# Nanobody substitutions at the surface of a Peniophora BRCT domain-containing protein

The target is a BRCT domain-containing protein, or possibly one domain of it, from an unclassified Peniophora fungus. The site consists of several strands and an adjoining loop, and mixes charged and hydrophobic side chains. The binder is a 126-residue nanobody. All structures are predicted, and every binding outcome is computed from them rather than measured.

Target sequence: MGRGTISVRSQAGSMPKTYAATSKHGAKAEGKSKLRDQLEAAGGTVTRTIRDGFVVEMSRVQRSVFMRDHPDTHLADLAVEGV

Starting nanobody sequence: QVQLVESGGGLVQAGGSLRLSCAVSGRTSSISAMGWFRQAPGKEREFVATIFVSDGLKLYADSVKGRFTISRDTAKNMVFLQMNSLKIEDTALYYCAVGVGGADAGGIQLGSYDYWGQGTQVTVSS

Structure prediction before any mutation:
């Protein structure tokens, strides 16, 4: 039941996946605010703030484009449970 | 000011299970996240799982998805890692870690954790 994060699932490449978004230059507060803005502008849905960055939902295509455009950012595969 | 002691490691055959425990003592009221990391010989210490105190959210490395479960016992200040369907590549020294302070202390990087245990060895044989 995600708002705007999942439409009808029709293609594997368009389905959102969960990632940990972290900066290769550390987790300073100034850099985190910029990272959040960049993730959201790329169509990602930030679901949680963590000390070293964010938990974000993106499609695999969105992730690939984001990492091409932001080489200082790592988007690691995560599994998330609960809340 | 926080002490962590892991236990439960050992030798197990592939496909088997182990349950790791971490007893946390000291000034525990400021703990916001509790997690597990592991380090295989010749490799960097890597994230395995974390649980956030505020809402119980659990994060797992993709490599352990569906096989490992993190949980906690708030009354006893303990955190656990249930490891099922163990593989040879799960062989490592497993560390308990805690993050203190702000509501979302913790994460997937080593630097997001403030206190560490000594580690407990898990060896998976074929």
């Amino acid at each position: 039941m995600g708002r705007g994060t999942i439409s009808v699932r029709s293609q594997a490449g368009s389905m959102p996946k969960t990632y940990a978004a972290t900066s290769k230059h550390g987790a300073k507060a100034e850099g985190k605010s910029k990272l959040r803005d960049q993730l959201e502008a790329a169509g990602g849905t930030v679901t949680r703030t963590i000390r070293d960055g964010f938990v974000v939902e993106m499609s695999r295509v969105q992730r690939s484009v984001f990492m091409r455009d932001h080489p200082d950012t790592h988007l690691a595969d995560l599994a998330v449970e609960g809340v | 000011q926080v002490q962590l002691v892991e236990s439960g490691g050992g030798l197990v055959q592939a496909g088997g299970s182990l349950r790791l425990s971490c007893a946390v003592s000291g000034r525990t009221s400021s703990i916001s996240a509790m997690g597990w990391f592991r380090q295989a010989p010749g490799k960097e210490r890597e994230f395995v799982a974390t649980i956030f105190v505020s809402d119980g959210l659990k994060l797992y490395a993709d490599s352990v998805k569906g096989r490992f479960t993190i949980s906690r016992d708030t009354a006893k200040n303990m955190v656990f890692l249930q490891m099922n369907s163990l593989k040879i590549e799960d062989t490592a020294l497993y560390y308990c870690a805690v993050g203190v302070g702000g509501a979302d202390a913790g994460g997937i990087q080593l630097g997001s954790y403030d206190y560490w245990g000594q580690g407990t060895q898990v060896t998976v044989s074929s």

Numbering is sequential along each chain and follows no antibody scheme. Initially, the binder's CDR3 meets the target's Ile50–Asp52 loop and the nearby Ala20 and Thr22. CDR2 and the adjacent framework lie against target Arg48, Ile50, Val55 and Asp77–Glu81. Each step makes substitutions in the working design, the best binder so far, and is compared with it.

Step 1. The substitutions are Leu59Gly + Asp104Leu + Ser112Val. Binder Leu59 packs against target Val55, Leu78 and Val80. Binder Asp104 rests on target Thr49 and Ile50 and pairs backbones with Arg51, while binder Ser112 hydrogen-bonds to target Arg51 and Asp52. The variant is predicted to associate far less readily than the working design and is set aside. No reliable pose emerges. Glycine removes a hydrophobic side chain and valine lacks serine's hydroxyl, so either could contribute, as could the loss of charge at position 104.

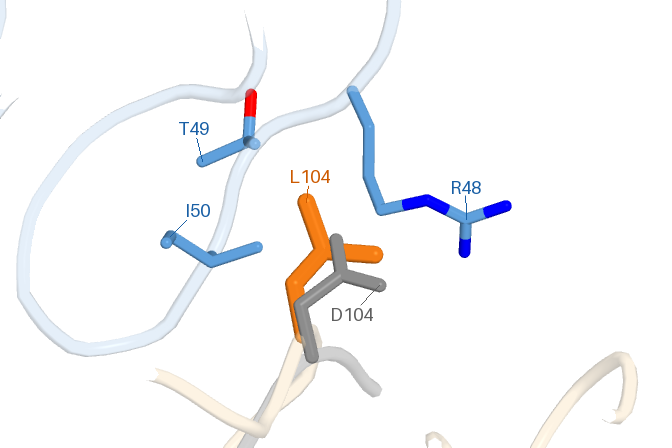
Asp104Leu near target Arg48, Thr49 and Ile50, with the old side chain in gray, the new one in orange and target residues in blue. Here and below, any dashes link polar atoms that lie close in one sampled model; the description keeps to bonds found in a majority of the models.

Step 2. Lys58Tyr + Val100Asn + Tyr113Arg alters residues that meet the target mainly through backbone or only lightly. Binder Lys58 pairs backbones with target Glu81 and packs against it, binder Val100 hydrogen-bonds through its backbone to target Arg51, and binder Tyr113 grazes that arginine. Edited this way, the binder is expected to bind much less strongly, and the variant is dropped. Its placement is uncertain. Removing a positive charge beside target Glu81 and adding one near Arg51 may both be unfavorable.

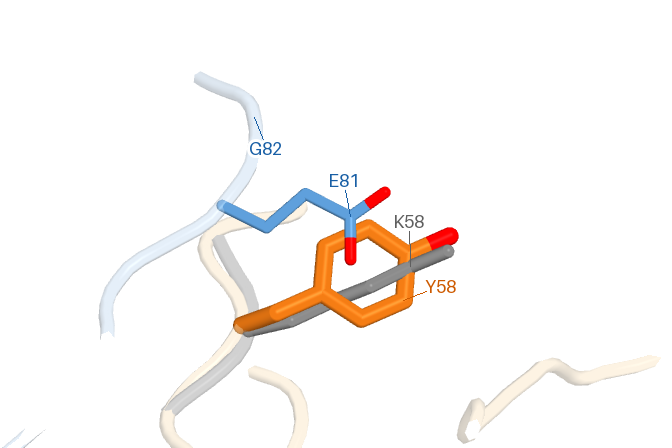
Lys58Tyr, overlaid on the earlier pose, with target Glu81 and Gly82.

Step 3. In Asp55Met + Ile108Asn, the binder's original aspartate forms a salt bridge with target Arg48, and its isoleucine covers target Ala20 and Thr22 while bonding through its backbone to Asp52. The model indicates severely impaired binding, so the working design stands. The complex has no dependable geometry. Asparagine is probably a poor replacement for isoleucine's nonpolar surface, although its effect cannot be separated from the change at position 55.

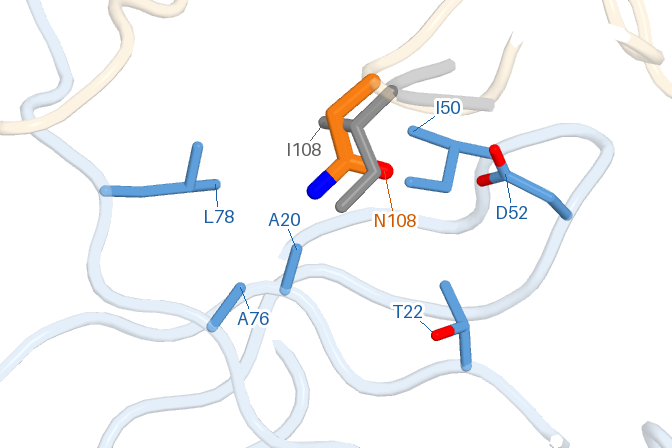
Ile108Asn, overlaid on the earlier pose, with target Ala20, Thr22, Ile50, Asp52, Ala76 and Leu78.

Step 4. Asp104Gln + Gln109Arg replaces the binder aspartate lying on target Thr49 and Ile50, and the glutamine that packs against target Thr22 and Asp52 with a backbone hydrogen bond to the latter. With these introduced, the predicted complex is weaker, and neither is kept. Binder Gln104 retains its backbone pairing with target Arg51 but leaves Ile50. Binder Arg109 gains hydrogen bonds to target Thr22 and the Ser23 backbone while losing the one to Asp52. The new bonds apparently do not compensate for a looser hold on the target loop.

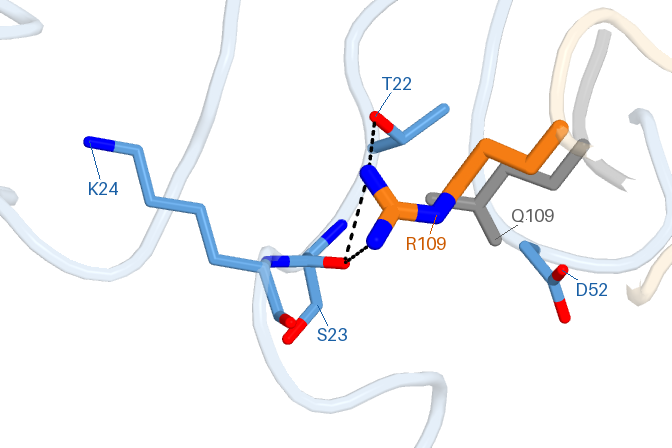
Gln109Arg with target Thr22, Ser23, Lys24 and Asp52.

Step 5. The next change is Gly99Ala + Ala105Asp + Gln109Leu. Binder Gly99 has no stable contact, Ala105 only brushes target Arg51, and Gln109 lies on target Thr22 and Asp52. The computed outcome is an improvement in binding, and the variant becomes the working design. Binder Asp105 packs against target Arg51 and forms a salt bridge with it, while binder Ala99 just reaches the same arginine. Leu109 preserves the glutamine's packing and backbone bond, suggesting that a polar side chain is unnecessary there. The added charge pair is a plausible source of the gain, but it is not tested alone.

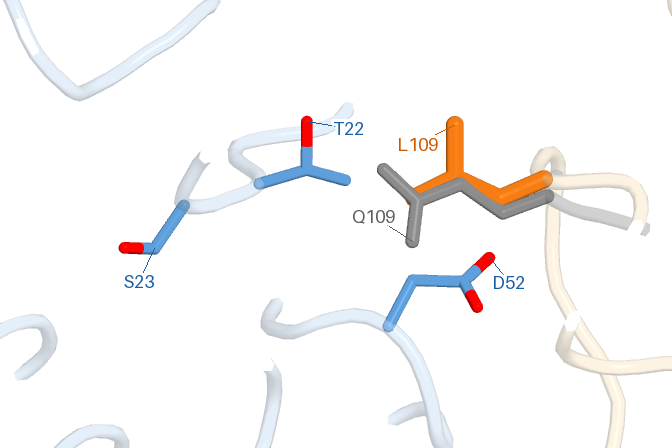
Gln109Leu with target Thr22, Ser23 and Asp52.

Step 6. Asp105Ala + Gly107Ala + Ile108Ser changes the binder aspartate paired with target Arg51, a glycine skimming target Ile50 and Asp52, and the isoleucine over target Ala20 and Thr22. This variant is predicted to associate much less readily and is discarded. The salt bridge disappears, and binder Ser108 hydrogen-bonds to target Asp52 without reproducing the isoleucine's packing. Binder Leu109 shifts from target Thr22 to Ala20, and binder Leu110 moves onto Thr22. Binder Gly106 also loses its backbone bond to target Arg51, and binder Leu59 leaves target Val55. CDR3 seems to rearrange over the vacated surface at the expense of its fit.

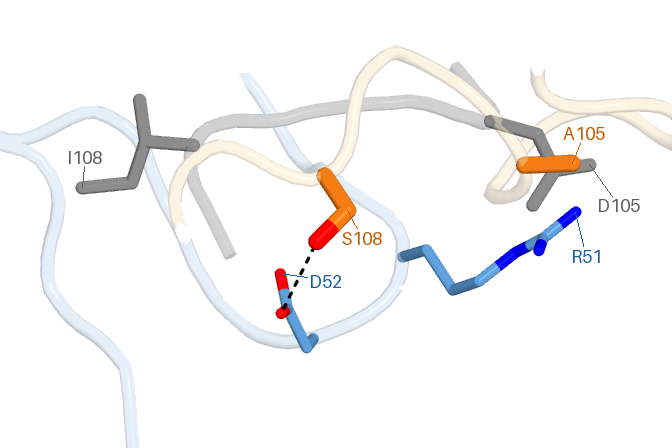
Ile108Ser and Asp105Ala, with the earlier binder overlaid on the new pose, beside target Arg51 and Asp52.

Step 7. Val100Glu + Ser112Tyr acts on binder residues whose backbones both hydrogen-bond to target Arg51. Binder Ser112 also packs against that arginine and bonds to target Asp52. The edited binder is expected to bind far less strongly and is not retained. No credible pose is obtained. Tyrosine may be too large for the serine's place, and an acid near target Arg51 is evidently not enough to rescue this pair.

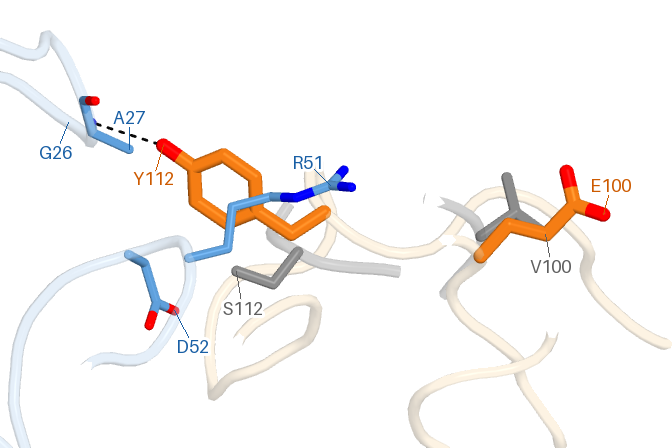
Ser112Tyr and Val100Glu with target Gly26, Ala27, Arg51 and Asp52.

Step 8. Asp55Arg + Asp105Gly replaces binder aspartates that form salt bridges with target Arg48 and Arg51, respectively. Modelling gives improved binding, and both substitutions are carried forward. Binder Arg55 hydrogen-bonds to the target's Thr49 backbone, and the backbones of binder Gly105 and Gly101 now bond to target Arg51. Binder Gly56 pairs backbones with target Val83, and binder Asp104 gains a salt bridge to target Lys32. Some CDR2 packing on target Arg48, Val80 and Glu81 is lost. Neither original salt bridge is therefore indispensable. Glycine's flexibility may let CDR3 close around target Arg51, while the long Arg55 side chain reaches a new partner.

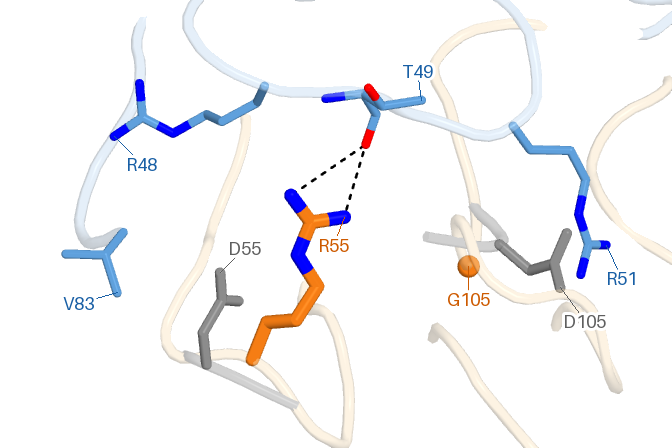
Asp55Arg and Asp105Gly with target Arg48, Thr49, Arg51 and Val83.

Step 9. Asp104Tyr + Asp114Ile also replaces binder aspartates. The first pairs with target Lys32 and packs against Thr49 and Ile50, and the second pairs with target Arg51. Once they are exchanged, the modelled complex is far weaker, leaving the working design unchanged. The binder cannot be placed with confidence. These acids may matter more than those removed in step 8, or the bulky replacements may fit poorly among the target's charged groups.

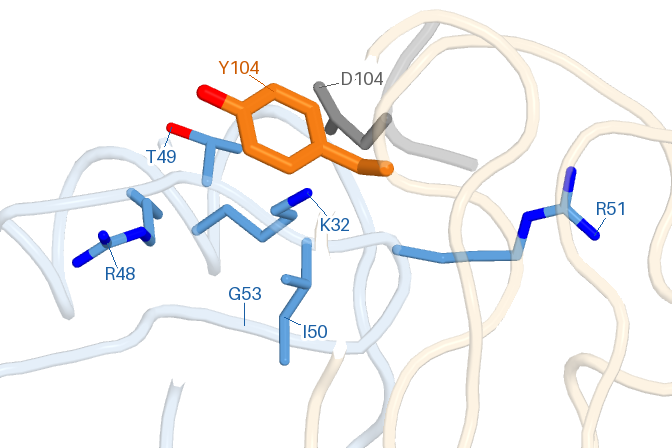
Asp104Tyr, overlaid on the earlier pose, with target Lys32, Arg48, Thr49, Ile50, Arg51 and Gly53.

Step 10. The binder receives Gly56Ile + Leu110Pro. Its Gly56 pairs backbones with target Val83, and its Leu110 makes no lasting contact. The predicted result is a gain in binding, and this variant becomes the working design. Ile56 keeps the backbone bond, Pro110 stays clear of the target, and a close approach between the like charges of binder Asp62 and target Asp77 disappears. Direct contacts at the substituted positions do not explain the gain. Relief of that repulsion may help, as may stiffening of the loops by residues with less backbone freedom.

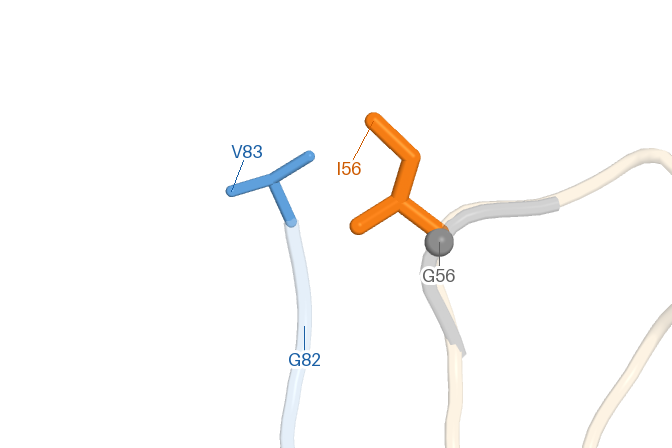
Gly56Ile with target Gly82 and Val83.

Step 11. Gly105Thr + Leu109Phe involves the binder glycine whose backbone bonds to target Arg51 and the leucine resting on target Thr22 and Asp52. The variant is computed to associate far less readily and is rejected. Binder Phe109 keeps the leucine's contacts, but Thr105 only grazes target Arg51. Binder Arg55 and Asp104 lose their contacts with target Thr49, binder Ile108 leaves target Thr22, and binder Asp62 again nears target Asp77. Branched threonine may distort the turn that glycine permits, although the larger Phe109 could also displace its neighbors.

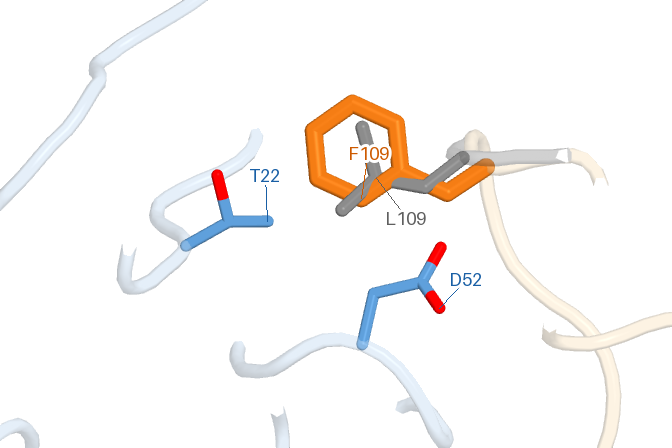
Leu109Phe with target Thr22 and Asp52.

Step 12. In Arg55Lys + Leu57Phe, the binder's existing arginine bonds to the target's Thr49 backbone, and its leucine packs against target Arg48. So edited, the binder is expected to bind less strongly, and the working design is retained. Binder Lys55 finds no stable partner. Binder Phe57 keeps target Arg48 and adds Gly82, while the repulsion between binder Asp62 and target Asp77 returns. Positive charge alone seems insufficient at position 55, where arginine's reach and hydrogen-bonding geometry may be what count.

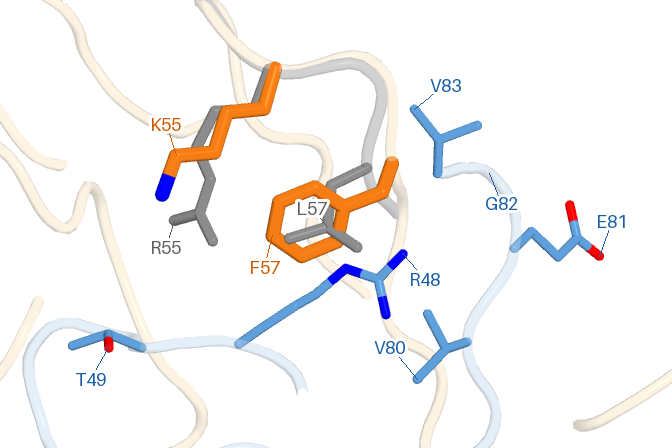
Leu57Phe and Arg55Lys with target Arg48, Thr49 and Val80 through Val83.

Step 13. Gly106Asn + Asp114Asn concerns binder residues that both hold target Arg51, the glycine by backbone pairing and the aspartate by a salt bridge. The model reports greatly impaired binding, and the pair is not adopted. The pose is unresolved. Asparagine resembles aspartate in size but lacks its charge, so the result is consistent with a need for an acid at position 114. A side chain at position 106 could equally disturb the backbone fit.

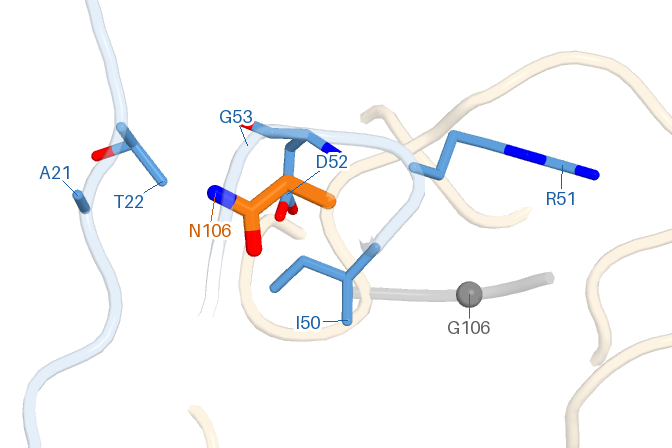
Gly106Asn, overlaid on the earlier pose, with target Ala21, Thr22 and Ile50 through Gly53.

Step 14. Leu59Phe + Gly105Phe replaces the binder leucine now seated on target Ile50, Leu78 and Val80, and the glycine bonded to target Arg51. With both in place, the predicted complex is much weaker, and the variant is set aside. Binder Phe59 extends its packing to target Arg48 and Val55, but binder Phe105 makes only glancing contact with target Arg51. The backbones of binder Val100 and Gly101 also release that arginine, binder Arg55 loses target Thr49, and binder Asp62 approaches target Asp77. Broader hydrophobic contact apparently cannot offset the disrupted hydrogen bonds. As in step 11, bulk at position 105 is a likely cause.

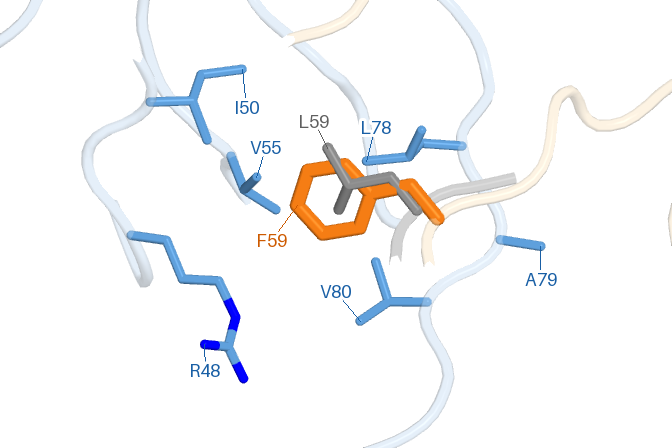
Leu59Phe with target Arg48, Ile50, Val55, Leu78, Ala79 and Val80.

Step 15. The change here is Asp104Asn + Gly107Ala + Ser112Lys. Binder Asp104 pairs with target Lys32 and packs along Thr49–Arg51, binder Gly107 lightly touches target Ile50 and Asp52, and binder Ser112 bonds to target Arg51 and Asp52. The computed outcome is a steep decline in binding, so the working design stays. No trustworthy pose results. Neutralizing position 104 and placing a long, positive lysine beside target Arg51 are both plausible liabilities, and alanine may crowd the turn.

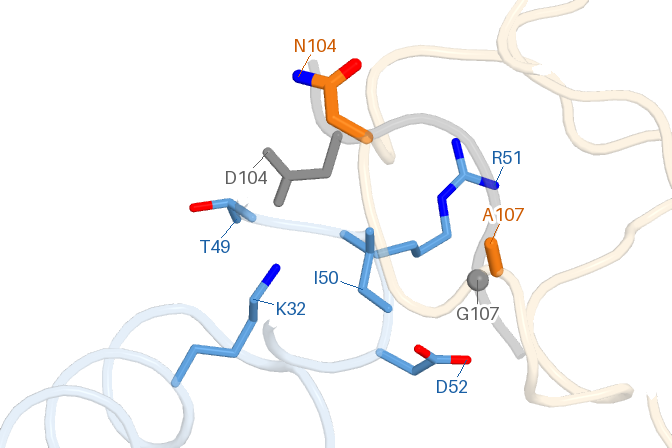
Asp104Asn and Gly107Ala, overlaid on the earlier pose, with target Lys32 and Thr49 through Asp52.

Step 16. Arg55His + Leu57Ser + Val100Asn changes binder residues that contact the target's Thr49 backbone, Arg48 and Arg51, respectively. The variant is predicted to associate much less readily and is not kept. Binder His55 merely brushes target Arg48, Ser57 hydrogen-bonds to that arginine and packs against target Val83, and Asn100 retains the backbone bond to target Arg51. Binder Lys58 and Tyr60 gain contacts with target Glu81, but binder Ile56 loses its pairing with target Val83, and binder Asp62 again nears target Asp77. The damage appears to center on CDR2, whose bonds to the target backbone are reduced.

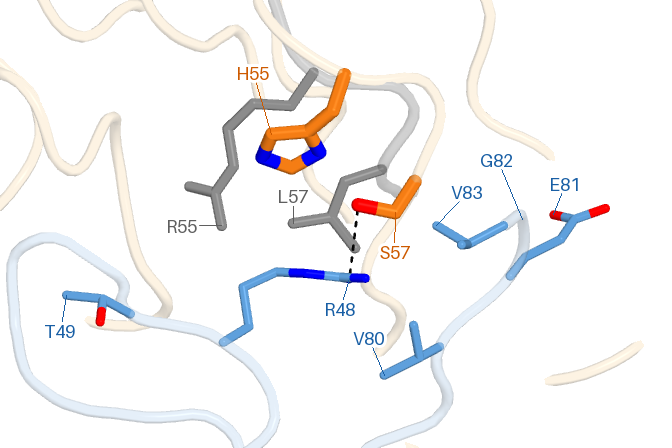
Leu57Ser and Arg55His with target Arg48, Thr49 and Val80 through Val83.

The best design overall is the one from step 10. Relative to the start it carries Asp55Arg + Gly56Ile + Gly99Ala + Ala105Gly + Gln109Leu + Leu110Pro. It is predicted to bind far better than the starting nanobody, and its interface is modelled with confidence.

Final nanobody sequence: QVQLVESGGGLVQAGGSLRLSCAVSGRTSSISAMGWFRQAPGKEREFVATIFVSRILKLYADSVKGRFTISRDTAKNMVFLQMNSLKIEDTALYYCAVAVGGADGGGILPGSYDYWGQGTQVTVSS

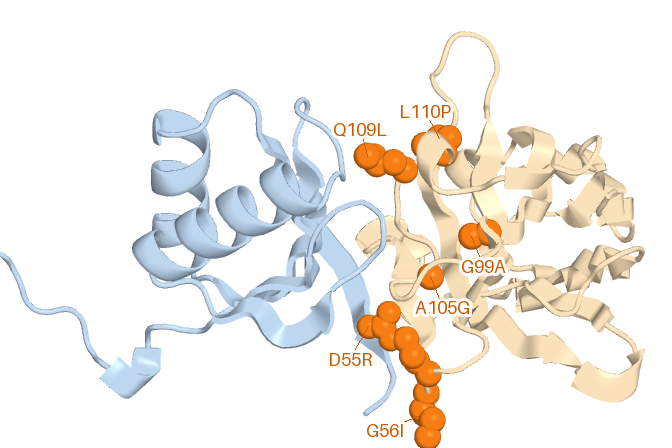
The whole final complex, with the target in pale blue, the binder in pale orange and side chains that differ from the start as orange spheres.

Because substitutions are always tested in groups, preferences at single positions remain inferences. The predictions favor a CDR3 that surrounds target Arg51 with backbone hydrogen bonds from binder positions 100, 101, 105, 106 and 112, supported by a salt bridge from Asp114. This arrangement suits glycines at binder positions 105–107, although aspartate is also accommodated at 105. Small, polar Ser112 serves target Asp52, acidic Asp104 meets target Lys32, and aliphatic Ile108 and Leu109 cover the surface around target Ala20 and Thr22.

In and around CDR2, the predictions favor binder Arg55 reaching the target's Thr49 backbone, Leu57 against target Arg48, and Leu59 on target Ile50, Leu78 and Val80. The backbones of binder residues 56, 58 and 60 pair with target Val83, Glu81 and Ala79. They disfavor variants with branched or aromatic residues at binder position 105, small polar residues at 108, larger residues at 112, or no acid at 104 or 114, as well as poses that press binder Asp62 toward target Asp77. In these models, extra side-chain contacts do not make up for lost backbone hydrogen bonds.